Biochemist: An arginine sits in a loop beside a largely helical binding site on our target, a phage head-tail connector protein from Bacillota. The binder is an antibody Fv.

The target sequence is MLSLDTVKEFLRIDHNEEDGYLSVLLLLAKELCENYLRISPLDDEKECIRQAQLLVISHFYERRDGTPVPSAVYRLLDAYRNEVF

The starting design is VH: QVQLVQSGAEVKKPGSSVKVSCKASGGTARYYAIGWVRQAPGQGLEWVGSVDMDNGETNYARKFQGRVTITADKSSNIAYMELTSLRFEDTAVYYCARHPGIVKTPLRPYVGFQMMVWGQGTTVTVSS VL: QSALTQPPSASGSPGQSVTISCTGTYNDVRFRYSVSWYQQHAGKVPKLMIFETNKRPSGVPDRFSGSKSGNTASLTVSGLQAEDEADYYCSSYASDSYTPVFGGGTKLTVL

Backbone model:
């Protein structure tokens, strides 16, 4: 599972004041990826899934202006979808 | 270190309106919302609504839709809750509380409701 | 608006454990969202004791714990102390309106 601590390490946050907001962004990132892939739950142990979520979180952490998430998110999710295990 | 300070007690007549303020100070959070929770005498907690202090997005309980307006003055860090067409049953303590900010997306709004910091409460009494 | 059902009261003796339940009216996976618990002493403002179902804010003793199974969340108070006597409210997220709802509250009495 993608953890709050992992998110904070990625964003280089060293305090707890935004833990509630980051939890909201975690839910957003999870649902965005699940809706795109049409699966639930996500395979959070796959690196492309983890990185896609982190990019969504970083995007909304930095911007609230309606700008679309980076296309790299969807490229990572497509890589997962196309991968044979 | 975040503190929420609310405006003073109000006594209102049925059919009138009340506007309660909540000023946030301190803290380092970039994005947050101010929610409003009321408690009638001897009763439990009841959600009224909230406003995101950065982008002005609102969230209203269905019960209050059409009677409540919650606004943010971002420059002063003050949120306001206005409740109109007051009834006797609107007599309550009205608390403001800080919760995570609202993120609007094309899919849906995303909201957290963990309320870490509470104001002292504002007693609103509706009496004739 | 969804309702959260709590027992109206609970009690325990000092040192015992007490569990307070919070059940959604619908198995709507609304508990896929976080559940919070608030403590309110008489005449005081509410205090957040648990968020995200099982996490404690800084300063909340570890004898307060939360869990969830199906559409029922639980607050457990172990090592019960007299100061734990208060009203406890659960809160969660109504999925159909994206608003929070509170349970009706549980009065915890320490015998």
């Amino acid at each position: 599972m993608l953890s709050l601590d992992t998110v904070k390490e990625f964003l280089r946050i060293d305090h707890n004041e935004e833990d509630g907001y980051l939890s909201v962004l975690l839910l957003l990132a999870k649902e965005l990826c699940e809706n795109y892939l049409r699966i639930s739950p996500l395979d959070d142990e796959k690196e492309c899934i983890r990185q896609a979520q982190l990019l969504v979180i970083s995007h909304f952490y930095e911007r609230r202006d309606g700008t679309p998430v980076p296309s790299a998110v969807y490229r990572l999710l497509d890589a997962y979808r196309n991968e044979v295990f | 270190q975040v503190q929420l300070v609310q405006s003073g007690a109000e006594v209102k007549k049925p059919g009138s309106s009340v506007k309660v303020s909540c000023k946030a100070s301190g803290g380092t959070a970039r994005y947050y919302a101010i929610g409003w929770v009321r408690q009638a005498p001897g009763q439990g907690l009841e959600w009224v609504g909230s406003v995101d202090m950065d982008n002005g997005e609102t969230n209203y309980a269905r019960k209050f839709q059409g009677r409540v307006t919650i606004t943010a003055d971002k420059s002063s860090n003050i949120a306001y809750m206005e409740l109109t067409s007051l009834r006797f049953e609107d007599t309550a303590v009205y608390y403001c509380a800080r919760h995570p900010g609202i993120v609007k997306t094309p899919l849906r709004p995303y909201v957290g409701f963990q309320m870490m910091v509470w104001g002292q409460g504002t007693t609103v009494t509706v009496s004739s | 608006q969804s309702a959260l059902t709590q027992p109206p009261s609970a009690s325990g003796s000092p040192g015992q454990s007490v569990t307070i339940s919070c059940t959604g009216t619908y198995n709507d996976v609304r508990f896929r969202y976080s559940v919070s618990w608030y403590q309110q002493h008489a005449g005081k403002v509410p205090k957040l004791m648990i968020f995200e179902t099982n996490k404690r804010p800084s300063g909340v003793p570890d004898r307060f714990s939360g869990s969830k199974s199906g559409n029922t969340a639980s607050l457990t108070v172990s090592g019960l102390q007299a100061e734990d006597e208060a009203d406890y409210y659960c809160s969660s997220y109504a999925s159909d309106s994206y608003t929070p709802v509170f349970g009706g509250g549980t009065k915890l009495t320490v015998l």

HC and LC mark the binder's heavy and light chains, each numbered sequentially. Where do they meet the target?

Structural biologist: That arginine, target R64, pairs with HC D52. CDR-H3 covers target Y21, L27, L28 and F60, while CDR-H1 reaches target E17 and E62. All structures and binding effects here are computed, not measured.

Biochemist: Consider HC A29->N. Does it raise, lower or preserve predicted binding?

Structural biologist: It lowers it sharply. The alanine, in CDR-H1, makes a backbone hydrogen bond to target E17. With asparagine the binder cannot be placed reliably, so a poor fit for the larger, polar side chain is only a guess.

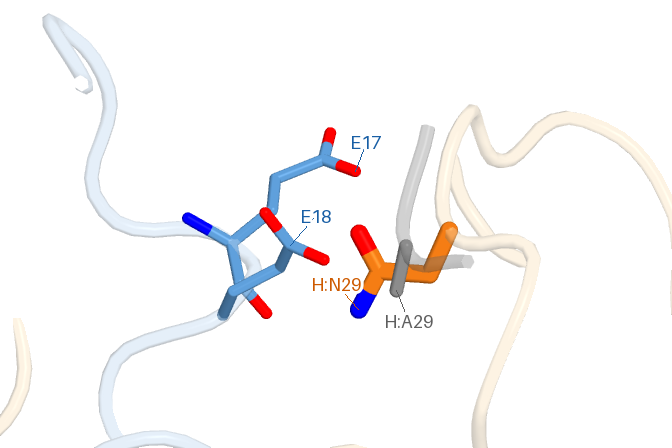
HC A29->N is overlaid on the earlier pose near target E17 and E18, with the old side chain gray, the new one orange and target residues blue. Dashes in these pictures mark polar contacts in a single prediction; a bond that most other predictions lack is treated as absent in the text.

Biochemist: Is binding preserved, improved or reduced following HC L107->F?

Structural biologist: Improved, in the prediction, and the substitution is kept. In CDR-H3, leucine grazes target L32 and N35, and phenylalanine grazes E31 and N35. Such light contacts don't explain the gain.

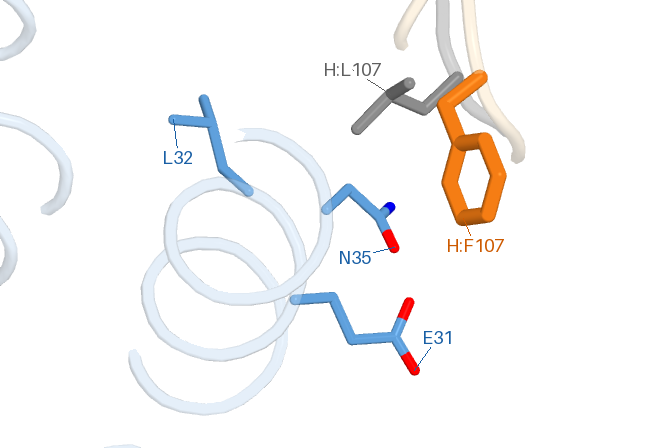
HC L107->F is shown beside target E31, L32 and N35.

Biochemist: Does the variant with HC G101->I and LC K55->I bind less well than the best design so far?

Structural biologist: No, it is predicted to bind better, and both carry forward. Glycine hardly reaches target Y21, whereas HC I101 rests against Y21 and R64, plausibly filling a gap. Neither residue at LC 55 holds a target contact. Other contacts shift too, including a new hydrogen bond from HC Q114 to target S23, and neither substitution can take sole credit.

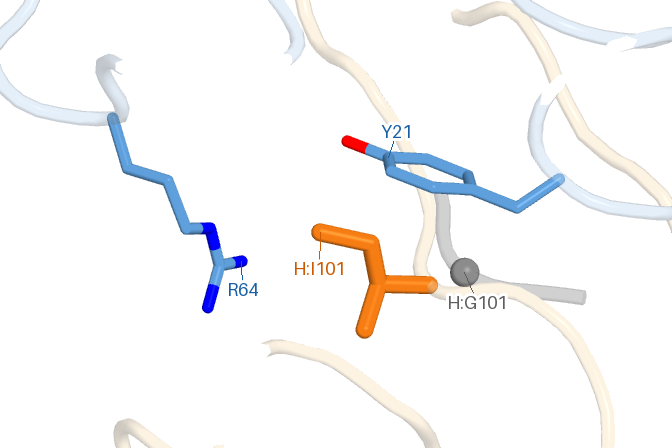
HC G101->I is shown with target Y21 and R64.

Biochemist: Is binding enhanced by HC D52->Q with HC I101->D?

Structural biologist: No, modelled binding is greatly diminished. HC D101 gains a salt bridge to target R64 but gives up the packing against Y21. Meanwhile, CDR-H2 loses its salt bridges to R64 from both HC D52 and D54. The new acid apparently cannot make up for these losses.

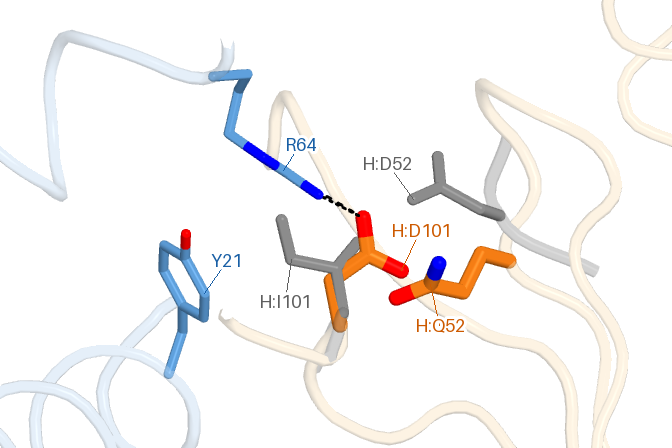
HC D52->Q and I101->D appear with target Y21 and R64.

Biochemist: Take LC I55->F. What does it do to binding?

Structural biologist: It is predicted to preserve it. Neither side chain at this CDR-L2 position steadily engages the target, and isoleucine stays.

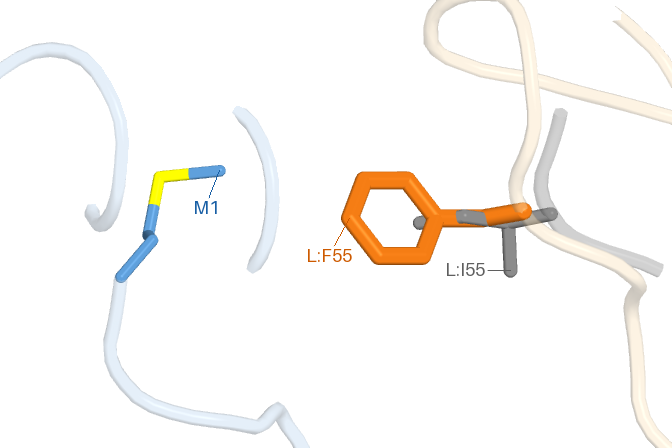
LC I55->F is shown with target M1.

Biochemist: Following HC R30->P, is binding preserved, improved or reduced?

Structural biologist: Greatly reduced, by prediction. The arginine forms a salt bridge with target E62 and hydrogen bonds to its backbone. Proline leaves no dependable picture of the complex. Its rigid ring and missing amide hydrogen may distort CDR-H1.

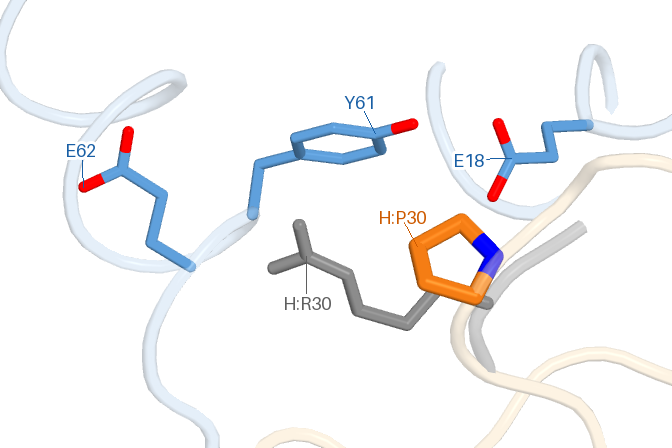
HC R30->P appears with target E18, Y61 and E62.

Biochemist: Does HC I101->A with HC R108->I bind less well than the best design so far?

Structural biologist: Yes, far less well in the model. Alanine only skims target Y21 and R64, where isoleucine packs, and the salt bridge from HC R108 to target E31 disappears. Either loss could be responsible, or both.

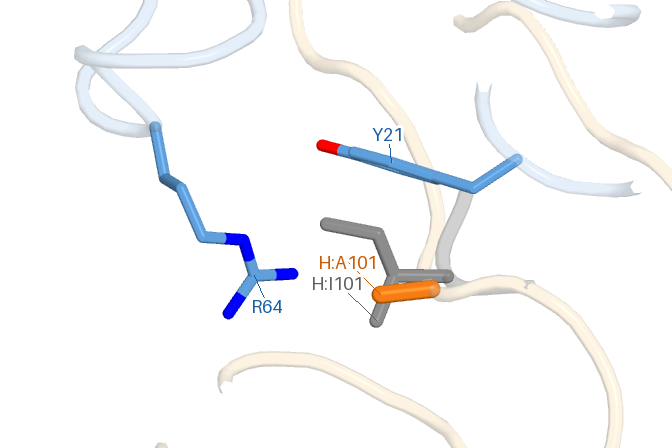
HC I101->A is shown beside target Y21 and R64.

Biochemist: Does HC G27->I enhance binding?

Structural biologist: No, predicted binding is diminished. Both residues merely brush target E17. Nearby, HC T28 loses a hydrogen bond to target H15 and HC R30 gains a backbone one to target E18, suggesting that replacing the flexible glycine rearranges CDR-H1.

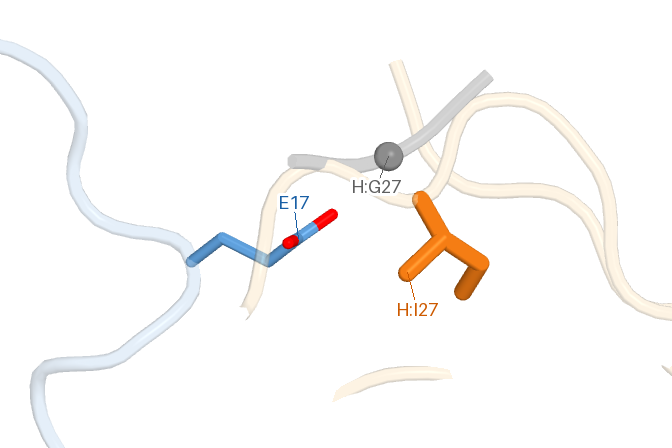
HC G27->I is shown near target E17.

Biochemist: Consider HC P100->G. Does binding rise, fall or hold?

Structural biologist: It is expected to fall steeply. This CDR-H3 proline lies against target G20, Y21 and V24, while glycine keeps only a glancing contact with Y21. Hydrogen bonds to target E17 and S23 also vanish elsewhere. The ring probably supplies both nonpolar surface and loop stiffness.

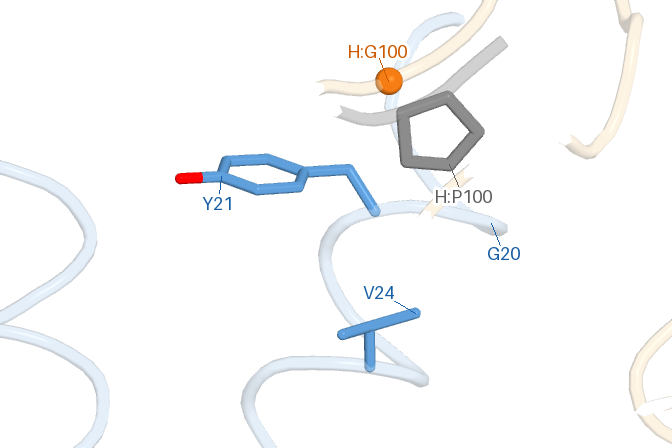
HC P100->G appears with target G20, Y21 and V24.

Biochemist: Is binding preserved, improved or reduced with HC D54->L and HC V111->I?

Structural biologist: Computed binding is much reduced. Leucine cannot keep the aspartate's salt bridge to target R64, while either residue at HC 111 scarcely meets target V24. The lost charge seems the likelier cause, though this pair doesn't isolate it.

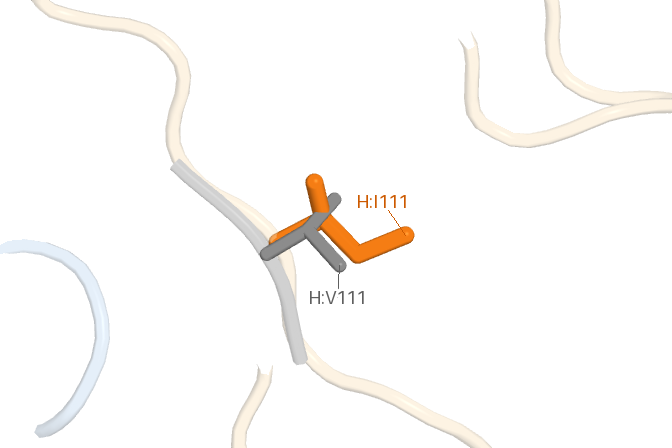
HC V111->I is shown with no target residue close enough to draw.

Biochemist: Does the HC Y110->W variant bind less well than the best design so far?

Structural biologist: Yes, it is predicted to. Both rings cover target L27, L28 and E31, but only tyrosine hydrogen bonds to E31. HC P100 also loses its packing against target V24, so the added bulk may matter as well as the missing hydroxyl.

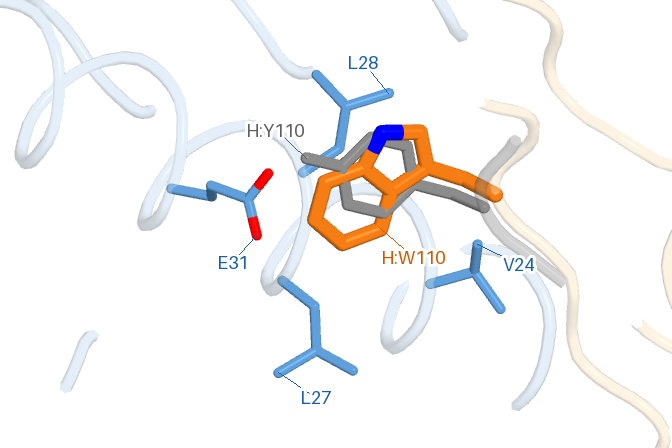
HC Y110->W appears with target V24, L27, L28 and E31.

Biochemist: Is binding enhanced by HC R30->L?

Structural biologist: No, it is essentially unaltered in the prediction, and arginine stays. Leucine gives up the bonds to target E62 and lightly touches E18 and Y61. That salt bridge therefore looks dispensable, which points to backbone effects as the trouble with proline here.

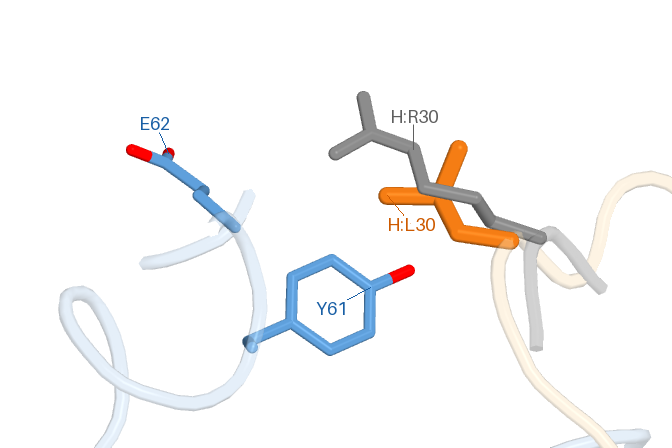
HC R30->L is shown beside target Y61 and E62.

Biochemist: Take HC D52->Q with HC D54->N. Do they raise, lower or preserve binding?

Structural biologist: They lower predicted binding severely. Both aspartates form salt bridges with target R64, and with neutral amides no trustworthy binding arrangement emerges. Polarity without charge seems insufficient.

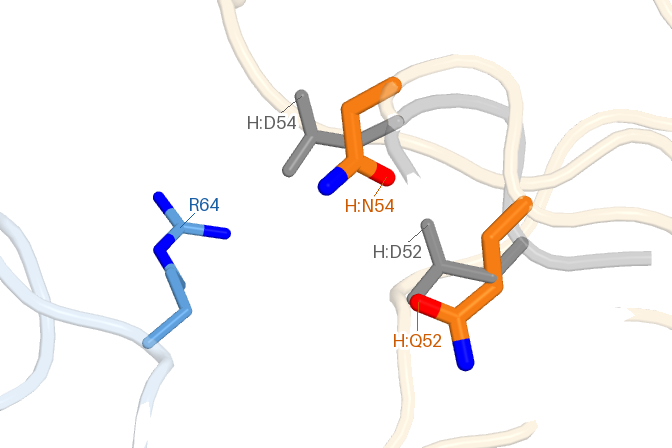
HC D52->Q and D54->N appear with target R64.

Biochemist: And following HC D52->N alone, is binding preserved, improved or reduced?

Structural biologist: Greatly reduced, the model says, and again the binder's placement is uncertain. Asparagine is nearly the size of aspartate, so this is the clearest hint that the charge facing target R64 matters.

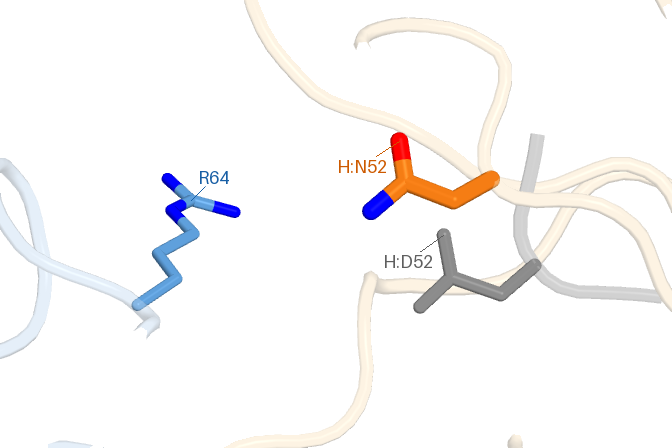
HC D52->N is shown with target R64.

Biochemist: Does the HC T28->H variant bind less well than the best design so far?

Structural biologist: No, it is predicted to bind better, and it is kept. Threonine hydrogen bonds to target H15 and E17. Histidine instead packs against both, retaining the backbone bond to E17, and HC R30 gains a backbone bond to target E18. The ring's broader surface may suit this target loop.

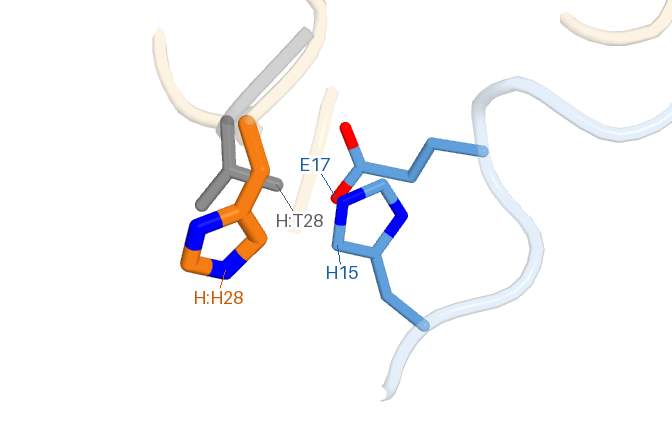
HC T28->H appears with target H15 and E17.

Biochemist: Which design comes out best overall?

Structural biologist: The one carrying HC T28->H, HC G101->I, HC L107->F and LC K55->I. It is predicted to bind far better than the start, with a confidently modelled interface.

Its sequence is VH: QVQLVQSGAEVKKPGSSVKVSCKASGGHARYYAIGWVRQAPGQGLEWVGSVDMDNGETNYARKFQGRVTITADKSSNIAYMELTSLRFEDTAVYYCARHPIIVKTPFRPYVGFQMMVWGQGTTVTVSS VL: QSALTQPPSASGSPGQSVTISCTGTYNDVRFRYSVSWYQQHAGKVPKLMIFETNIRPSGVPDRFSGSKSGNTASLTVSGLQAEDEADYYCSSYASDSYTPVFGGGTKLTVL

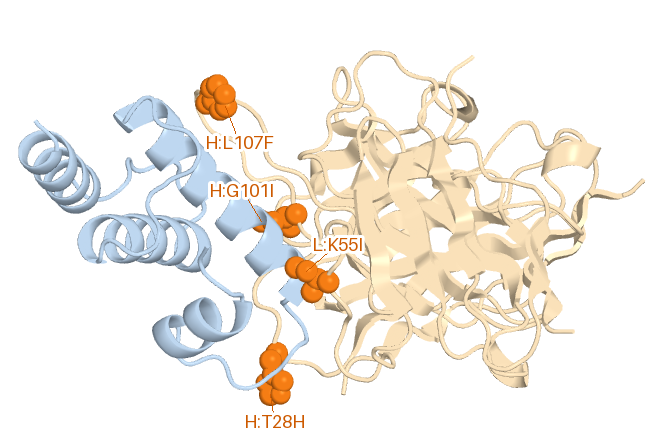
The final complex is shown with the target pale blue, the binder pale orange and side chains that differ from the start as orange spheres.

Biochemist: So what does this target want from a binder?

Structural biologist: The predictions favor aspartates at HC 52 and 54, both facing target R64. Across the helical surface they favor nonpolar packing from CDR-H3: HC P100 against target G20, Y21 and V24, and probably HC I101 against Y21 and R64. HC V103 and T105 cover target L28 and F60, though no variant tests them. At target E31, tyrosine is preferred to tryptophan at HC 110, alongside a salt bridge from HC R108. The evidence for HC 54, 101 and 108 comes only from paired substitutions.

Near target H15, E17 and E18, the predictions favor histidine at HC 28, flanked by the small HC G27 and A29. They tolerate leucine at HC 30 and phenylalanine at LC 55. They argue against neutralizing the CDR-H2 acids, stripping side chains from the CDR-H3 contact patch, or putting proline at HC 30.